Substitutions in a minibinder designed against a Streptomyces MaoC/PaaZ domain protein

The starting design was a helical, 64-residue minibinder modelled against a helix and several loops of a Streptomyces MaoC/PaaZ C-terminal domain-containing protein. All structures and outcomes described here were computed, not measured.

Target sequence: MTSTERDRAARDAVGDLMGVAPPAGAPEGRHHGGRVNGAGPLRAFTTAELPDHVGQVLGTSADHRIDQERVDAFARVTGDDQWIHVDPGRARAAGGTIVHGHLLLSLIPVMSTEAFTVTDAVRTVNHRLDGVRFRAPVPTGEGVRGRFRLTGARPRVRDWYELVLGVEIELLDGPVVCRAVQTYLCALRT

Starting design: MSLAEFVEQAMEFFDSMNPYQKIRAFIRLFQLQKEKPEELDDPEIKARADELDEIFVDSFEGDY

Predicted structure:
């Protein structure tokens, strides 16, 4: 019932792939219960300026660390209490709990306000979320940030303005874990 | 460990990794490419790293 020599060699080899220390903590001095500002300066645009920025990253959000308490709260609010999210003991065989994919999507509104602002908008409305792709699970306790690239900007009828944003949610010092296309409508008058 | 060594070892032992180990190795693949960008100048190494990236992403199918 002990492992064969090949099985031990496989475990050793996998261990070597894991040779980096457990996930690093948040960057020093850049996290707490409130918003954490880990991105560069907040950029501001008027809708008149936006067409000149199509194809460009408008900004990157602050860092958002997603601990088990936040995962449990999302599970309670949504009813999505699958054991892979909320039962660390049961999830240990898989290496721990993971963050809900929809929790990542739910961060887009706050991340966008941290990444850029549209100064002549009197209000902004979630209009559409498209093309969602989950690329990898996010282990609970990891941090994420959102990168917002402008892919479309045009006026709409009755003083509305449309923004289309390619959103990449990435692990801190890690790969993109989720992509989406967020469309906002900005009202330019009350 | 070099990027080339990591890629070949991860491919060889891919089926020996549990789900968490696959996630951690996927993160490490990204980090090594960022730490050792000069290794990606070799098109064979880049192609193998891209292949491994696709293998990881495909392996993560399912609910999140």
């Amino acid at each position: 019932m002990t492992s064969t020599e090949r099985d031990r060699a496989a475990r050793d080899a996998v261990g070597d792939l894991m040779g980096v220390a457990p996930p690093a903590g948040a960057p020093e001095g850049r996290h707490h219960g409130g918003r954490v500002n880990g991105a560069g300066p907040l950029r501001a645009f008027t809708t008149a300026e936006l067409p000149d920025h199509v194809g460009q990253v408008l900004g990157t959000s602050a860092d958002h660390r997603i601990d088990q308490e936040r995962v449990d709260a999302f599970a309670r609010v949504t009813g999505d209490d699958q054991w892979i999210h909320v039962d660390p003991g049961r999830a240990r065989a898989a290496g721990g709990t993971i963050v809900h994919g929809h929790l990542l999507l739910s961060l887009i509104p706050v991340m966008s306000t941290e990444a850029f602002t549209v100064t002549d908008a009197v209000r902004t409305v979630n209009h559409r979320l498209d093309g969602v792709r989950f690329r990898a699970p996010v282990p609970t306790g990891e941090g994420v940030r959102g990168r917002f690239r402008l892919t479309g900007a045009r006026p709409r009828v009755r003083d509305w303005y449309e923004l289309v944003l390619g959103v990449e949610i990435e692990l801190l010092d890690g790969p993109v874990v989720c992509r989406a296309v967020q469309t906002y409508l900005c009202a330019l008058r009350t | 460990m070099s990027l080339a060594e990591f890629v070949e070892q991860a491919m060889e032992f891919f089926d020996s990794m549990n789900p968490y180990q696959k996630i951690r190795a996927f993160i490490r693949l990204f980090q090594l490419q960022k730490e050792k960008p000069e290794e990606l100048d070799d098109p064979e190494i880049k192609a193998r790293a891209d292949e491994l990236d696709e293998i990881f992403v495909d392996s993560f199918e399912g609910d999140y």

The binder's first helix lay along the target helix bearing Ala13 and Leu17. Its second helix reached target Met18, Ala94 and the loops around Pro137 and Pro175, while its fourth helix and tail covered target Phe134 to Pro137. Each mutant was made from, and compared with, the current lead, initially this design.

The first mutant combined Q31S and Y64M. Binder Gln31 had hydrogen-bonded to the backbone of target Asp173, while Tyr64, in the tail, had made a backbone hydrogen bond with target Gly101 and touched Phe134, Ala136 and Pro137. The pair came out level in the prediction and was not kept. Ser31 had no steady contact, and Met64 retained only Phe134 and Pro137. New hydrogen bonds from binder Arg28 to the backbone of target Asp16 and Leu17 may have compensated.

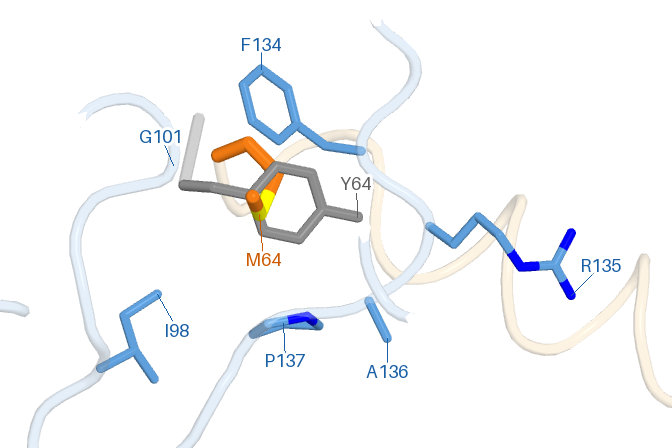
Y64M near target Phe134, Ala136 and Pro137, with the old side chain gray, the new one orange and target residues blue. Here and below, any dashes link polar atoms that lie close in one sampled model; the text follows the consensus of the predictions, so the two can differ.

Y20L altered the second helix, where Tyr20 had touched target Gly95 and Pro139 and shared a backbone hydrogen bond with Ala94. The prediction scarcely changed, and the current lead stayed. Leucine preserved all these contacts, suggesting that the ring was dispensable.

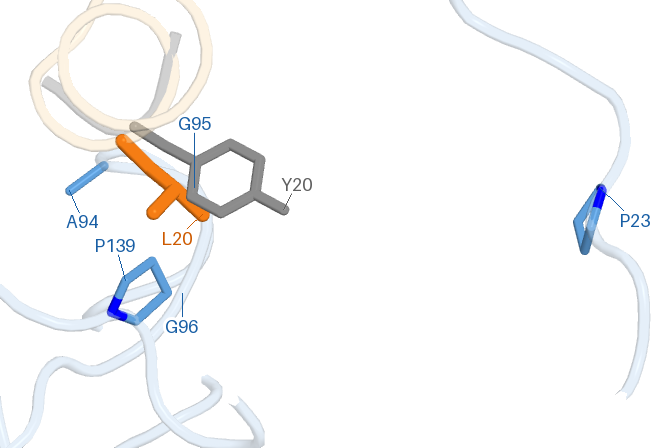
Y20L beside target Ala94, Gly95 and Pro139.

D53W and F60T changed the fourth helix, where Asp53 had formed a salt bridge with target Arg135 and Phe60 had rested on target Ala136 and Pro137. This mutant came out behind and could not be placed confidently on the target. Losing either the charge pair or the aromatic packing could have been responsible.

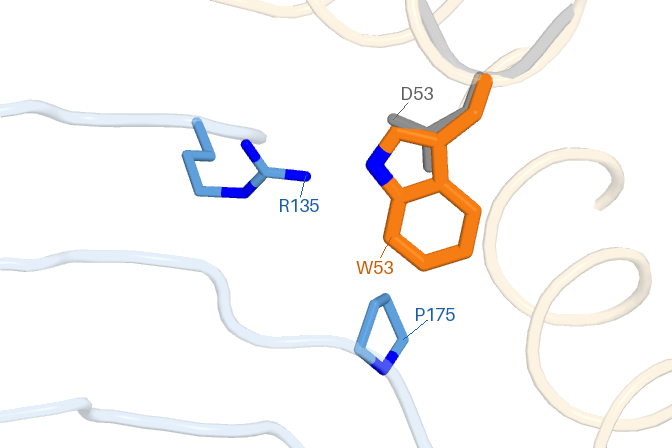
D53W laid onto the earlier design's pose, near target Arg135 and Pro175.

Y20T again replaced the tyrosine lying against target Gly95 and Pro139. It finished about even and was set aside. Threonine added hydrogen bonds to the backbone of target Ala94 and Gly95, perhaps offsetting the loss of its packing on Pro139 and that of binder Met17 on target Leu17.

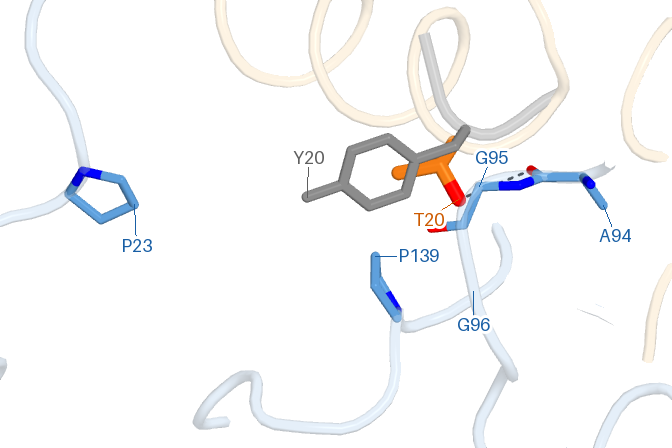
Y20T with target Ala94, Gly95 and Pro139.

F6V and I23M replaced Phe6, which had met target Leu17 from the first helix, and Ile23, which had met target Pro137 and Pro139 from the second. The prediction put the pair behind, with no reliable binding geometry. Poorer hydrophobic fit at either site was a possible cause.

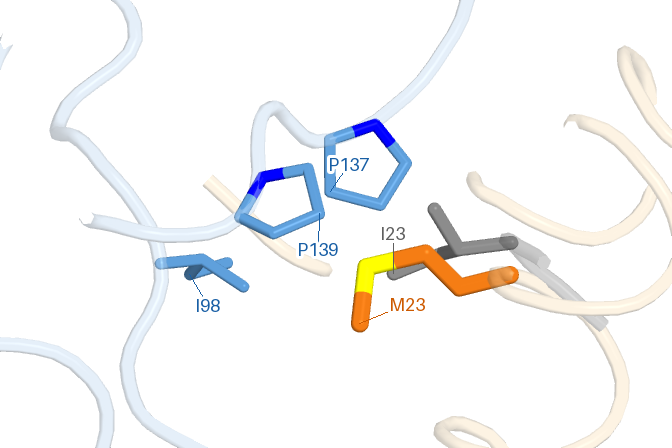
I23M near target Ile98, Pro137 and Pro139.

I27T put a smaller, polar residue in the second helix, where Ile27 had touched target Leu171 and Pro175. It came out ahead in the prediction and became the current lead. Thr27 kept only Pro175, so the contacts did not explain the gain.

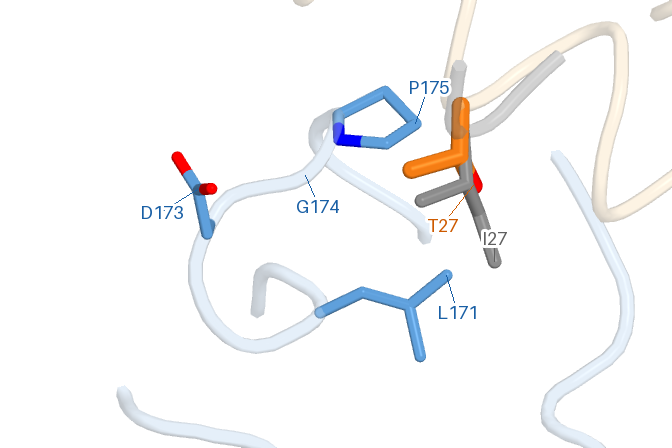
I27T beside target Leu171 and Pro175.

V57I was paired with Y64H. Val57, in the fourth helix, had leaned on target Arg135, and binder Tyr64 on target Phe134, Ala136 and Pro137. The mutant fell behind. Ile57 only grazed Arg135, His64 had no steady partner, and binder Asp53 lost its salt bridge, suggesting that this whole end of the interface had loosened.

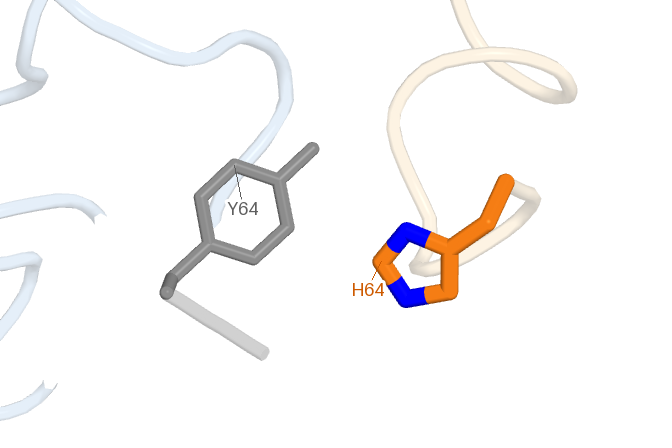
Y64H with the old binder laid onto the new pose and no target residue close enough to draw.

I23M and Q31N changed the second-helix residues that had engaged target Pro137 and Pro139, and the Asp173 backbone, respectively. The result was level, and neither was retained. Met23 shifted to target Ala136, Asn31 hardly reached Asp173, and binder Pro19 and Tyr20 lost contact with target Ala94. Binder Arg28 again bonded to the backbone of target Asp16 and Leu17, possibly balancing these losses.

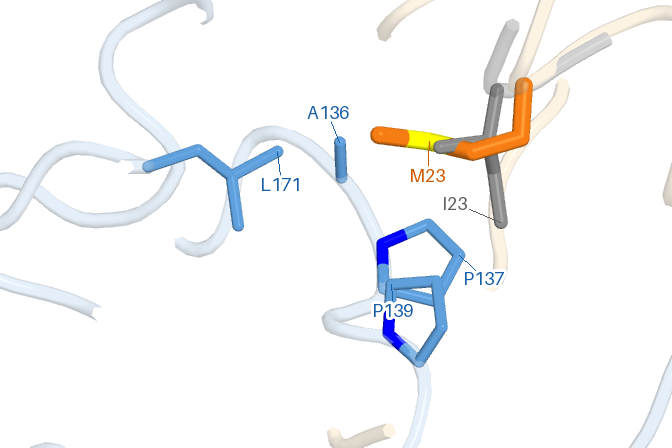
I23M among target Ala136, Pro137, Pro139 and Leu171.

P19L replaced the proline that began the second helix and had touched target Ala94. The mutant came out ahead and was carried forward. Leu19 packed against target Ala94 and Ile98 and formed a backbone hydrogen bond with Ala94. Binder Asn18 also reached Ala94, and binder Tyr20 gained target Gly96 and Thr97. Leucine has the backbone NH that proline lacks, which, with its longer reach, probably seated this helix end better.

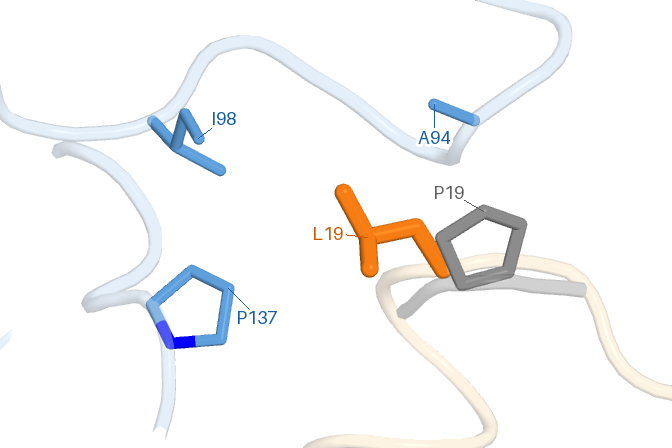
P19L near target Ala94, Ile98 and Pro137.

F26H altered a second-helix ring that had spanned target Ala136 and Pro175. In the prediction it came out behind. His26 held only Pro175, and binder Leu19 and Tyr20 lost hydrogen bonds to target Ala94 and Thr97, respectively, although the tail gained one to target Phe134. The smaller, polar ring probably bridged these nonpolar residues less well.

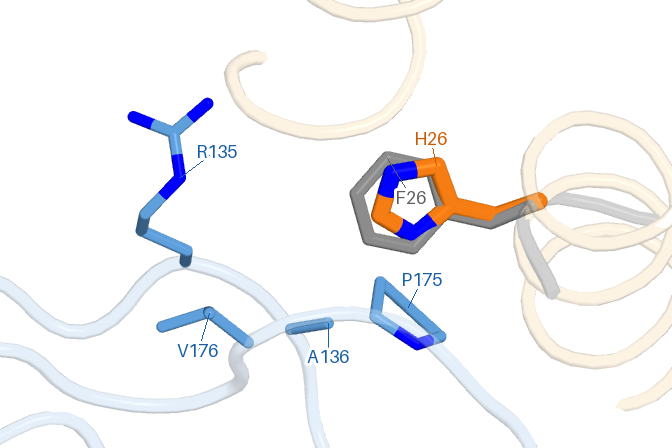
F26H with target Ala136 and Pro175.

V57A shortened the side chain that had rested on target Arg135. It too finished behind. Despite a new tail hydrogen bond to target Phe134, alanine scarcely reached Arg135 and was presumably too short to support it.

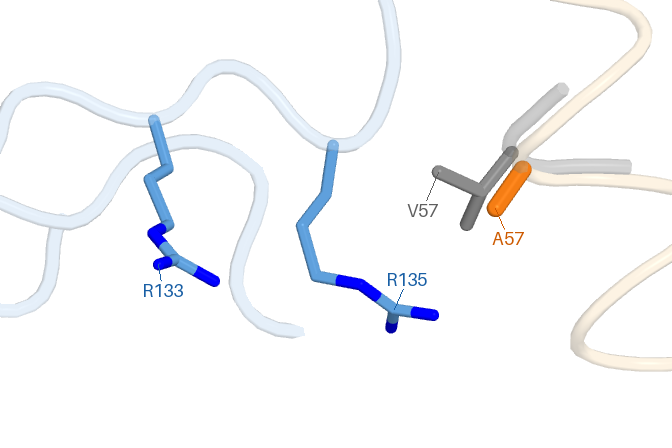
V57A near target Arg133 and Arg135.

A10F enlarged a first-helix residue that had faced target Leu17. This mutant came out far behind. Phe10 still touched Leu17, now joined by binder Met1, but binder Tyr20 lost target Gly96 and Thr97. Bulk at a close helix contact may have tilted the binder off that loop.

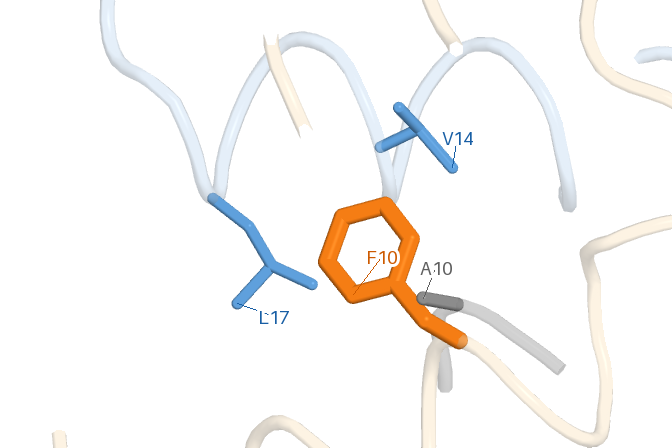
A10F beside target Val14 and Leu17.

Y20I came with D63Y. Binder Tyr20 had by now contacted target Ala94 to Thr97, Pro139 and Thr140, whereas Asp63, in the tail, had merely brushed target Ile98 and Pro137. The pair came out ahead and became the current lead. Ile20 kept the Ala94 backbone bond and touched Gly95, Gly96 and Pro139; Tyr63 lay against Ile98; and binder Leu19 reached target Ile84. Exchanging a charge for a ring beside Ile98 plausibly helped, but neither substitution was tested alone.

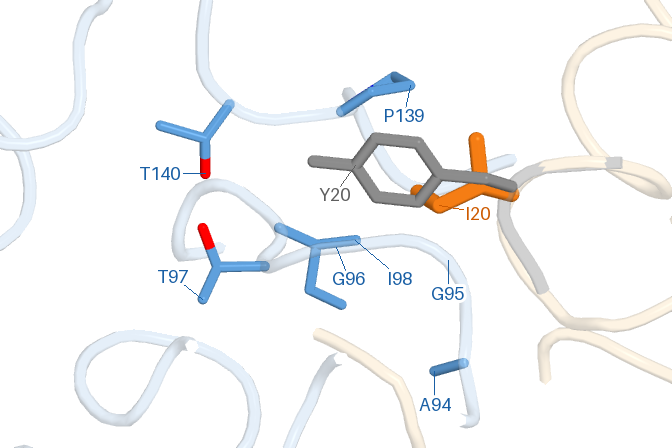
Y20I with target Ala94 to Ile98, Pro139 and Thr140.

D53N and Y64L replaced the salt-bridge partner of target Arg135 and the tail tyrosine, which had engaged target Gly101 and Phe134 to Pro137. The prediction placed this mutant behind. Neutral Asn53 barely met Arg135, and Leu64 kept packing but lost the hydrogen bonds. Binder Gln9, Leu19 and Val57 also lost contacts. Missing polar interactions at either substituted site could explain the decline.

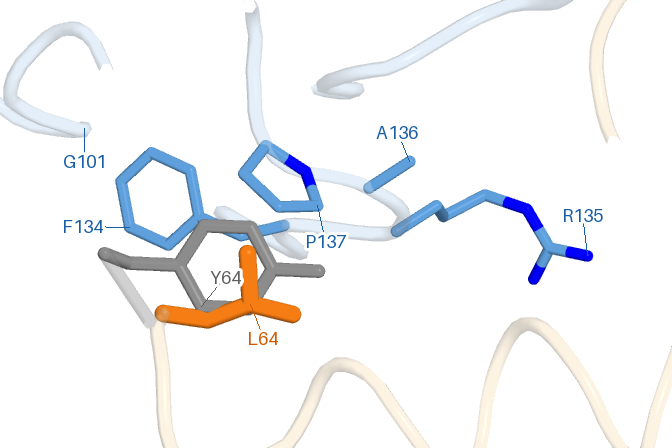
Y64L near target Gly101 and Phe134 to Pro137.

Q9V was combined with T27Y. Gln9, in the first helix, had touched target Ala13 and Leu17 and hydrogen-bonded to the Ala13 backbone; binder Thr27 had touched target Pro175. Together they came out far behind. Val9 retained only Leu17, and although Tyr27 hydrogen-bonded to target Asp173 and packed along its loop, binder Arg24 lost its packing on target Met18. The lost glutamine bond, the bulky tyrosine or both may have unsettled the fit against the target helix.

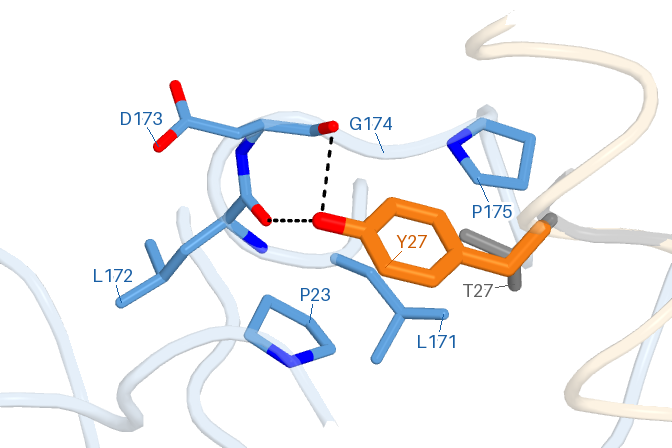
T27Y beside target Leu171 to Pro175.

S16A changed a first-helix serine that had only skimmed target Ala10 and Val14. It came out level and was not adopted. Alanine was equally peripheral, suggesting that the hydroxyl contributed little.

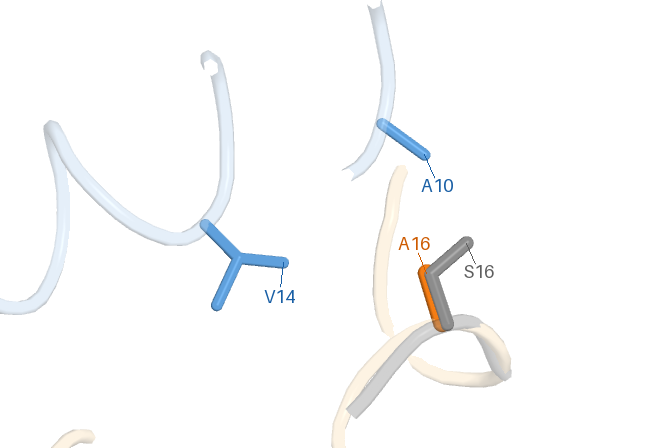
S16A near target Ala10 and Val14.

The best design carried P19L, Y20I, I27T and D63Y. It came out far ahead of the start in the prediction, with a confidently modelled interface.

Final design: MSLAEFVEQAMEFFDSMNLIQKIRAFTRLFQLQKEKPEELDDPEIKARADELDEIFVDSFEGYY

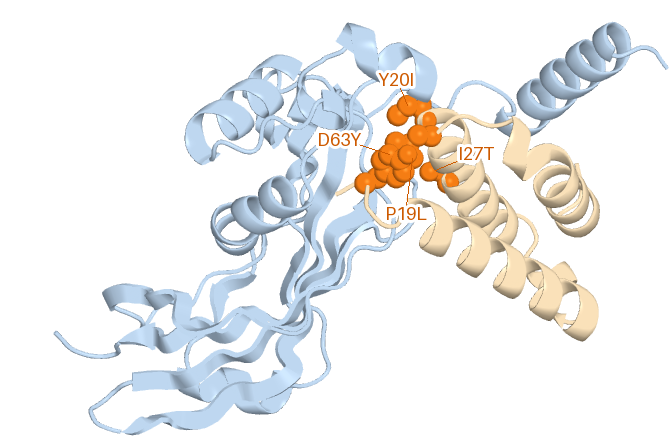
The final complex, with the target pale blue, the binder pale orange and side chains differing from the start as orange spheres.

Overall, the predictions favored a binder that held the target helix and loops together. Against target Ala13 and Leu17, they favored a small residue at binder position 10, flanked by Phe6 and Gln9. Around target Ala94 and Ile98, they favored Leu19, with its free backbone NH, and the combination of Ile20 and Tyr63, although position 20 tolerated several side chains. Near target Pro175, they preferred nonpolar, aromatic Phe26 and compact Thr27. Target Phe134 to Pro137 was best served by acidic Asp53, medium-sized Val57 and aromatic Phe60 and Tyr64, though the evidence for binder positions 6, 9, 53, 60 and 64 came only from paired substitutions. The predictions disfavored bulk at position 10, histidine at 26, alanine at 57, valine at 9 together with tyrosine at 27, and combinations that broke the salt bridge to target Arg135.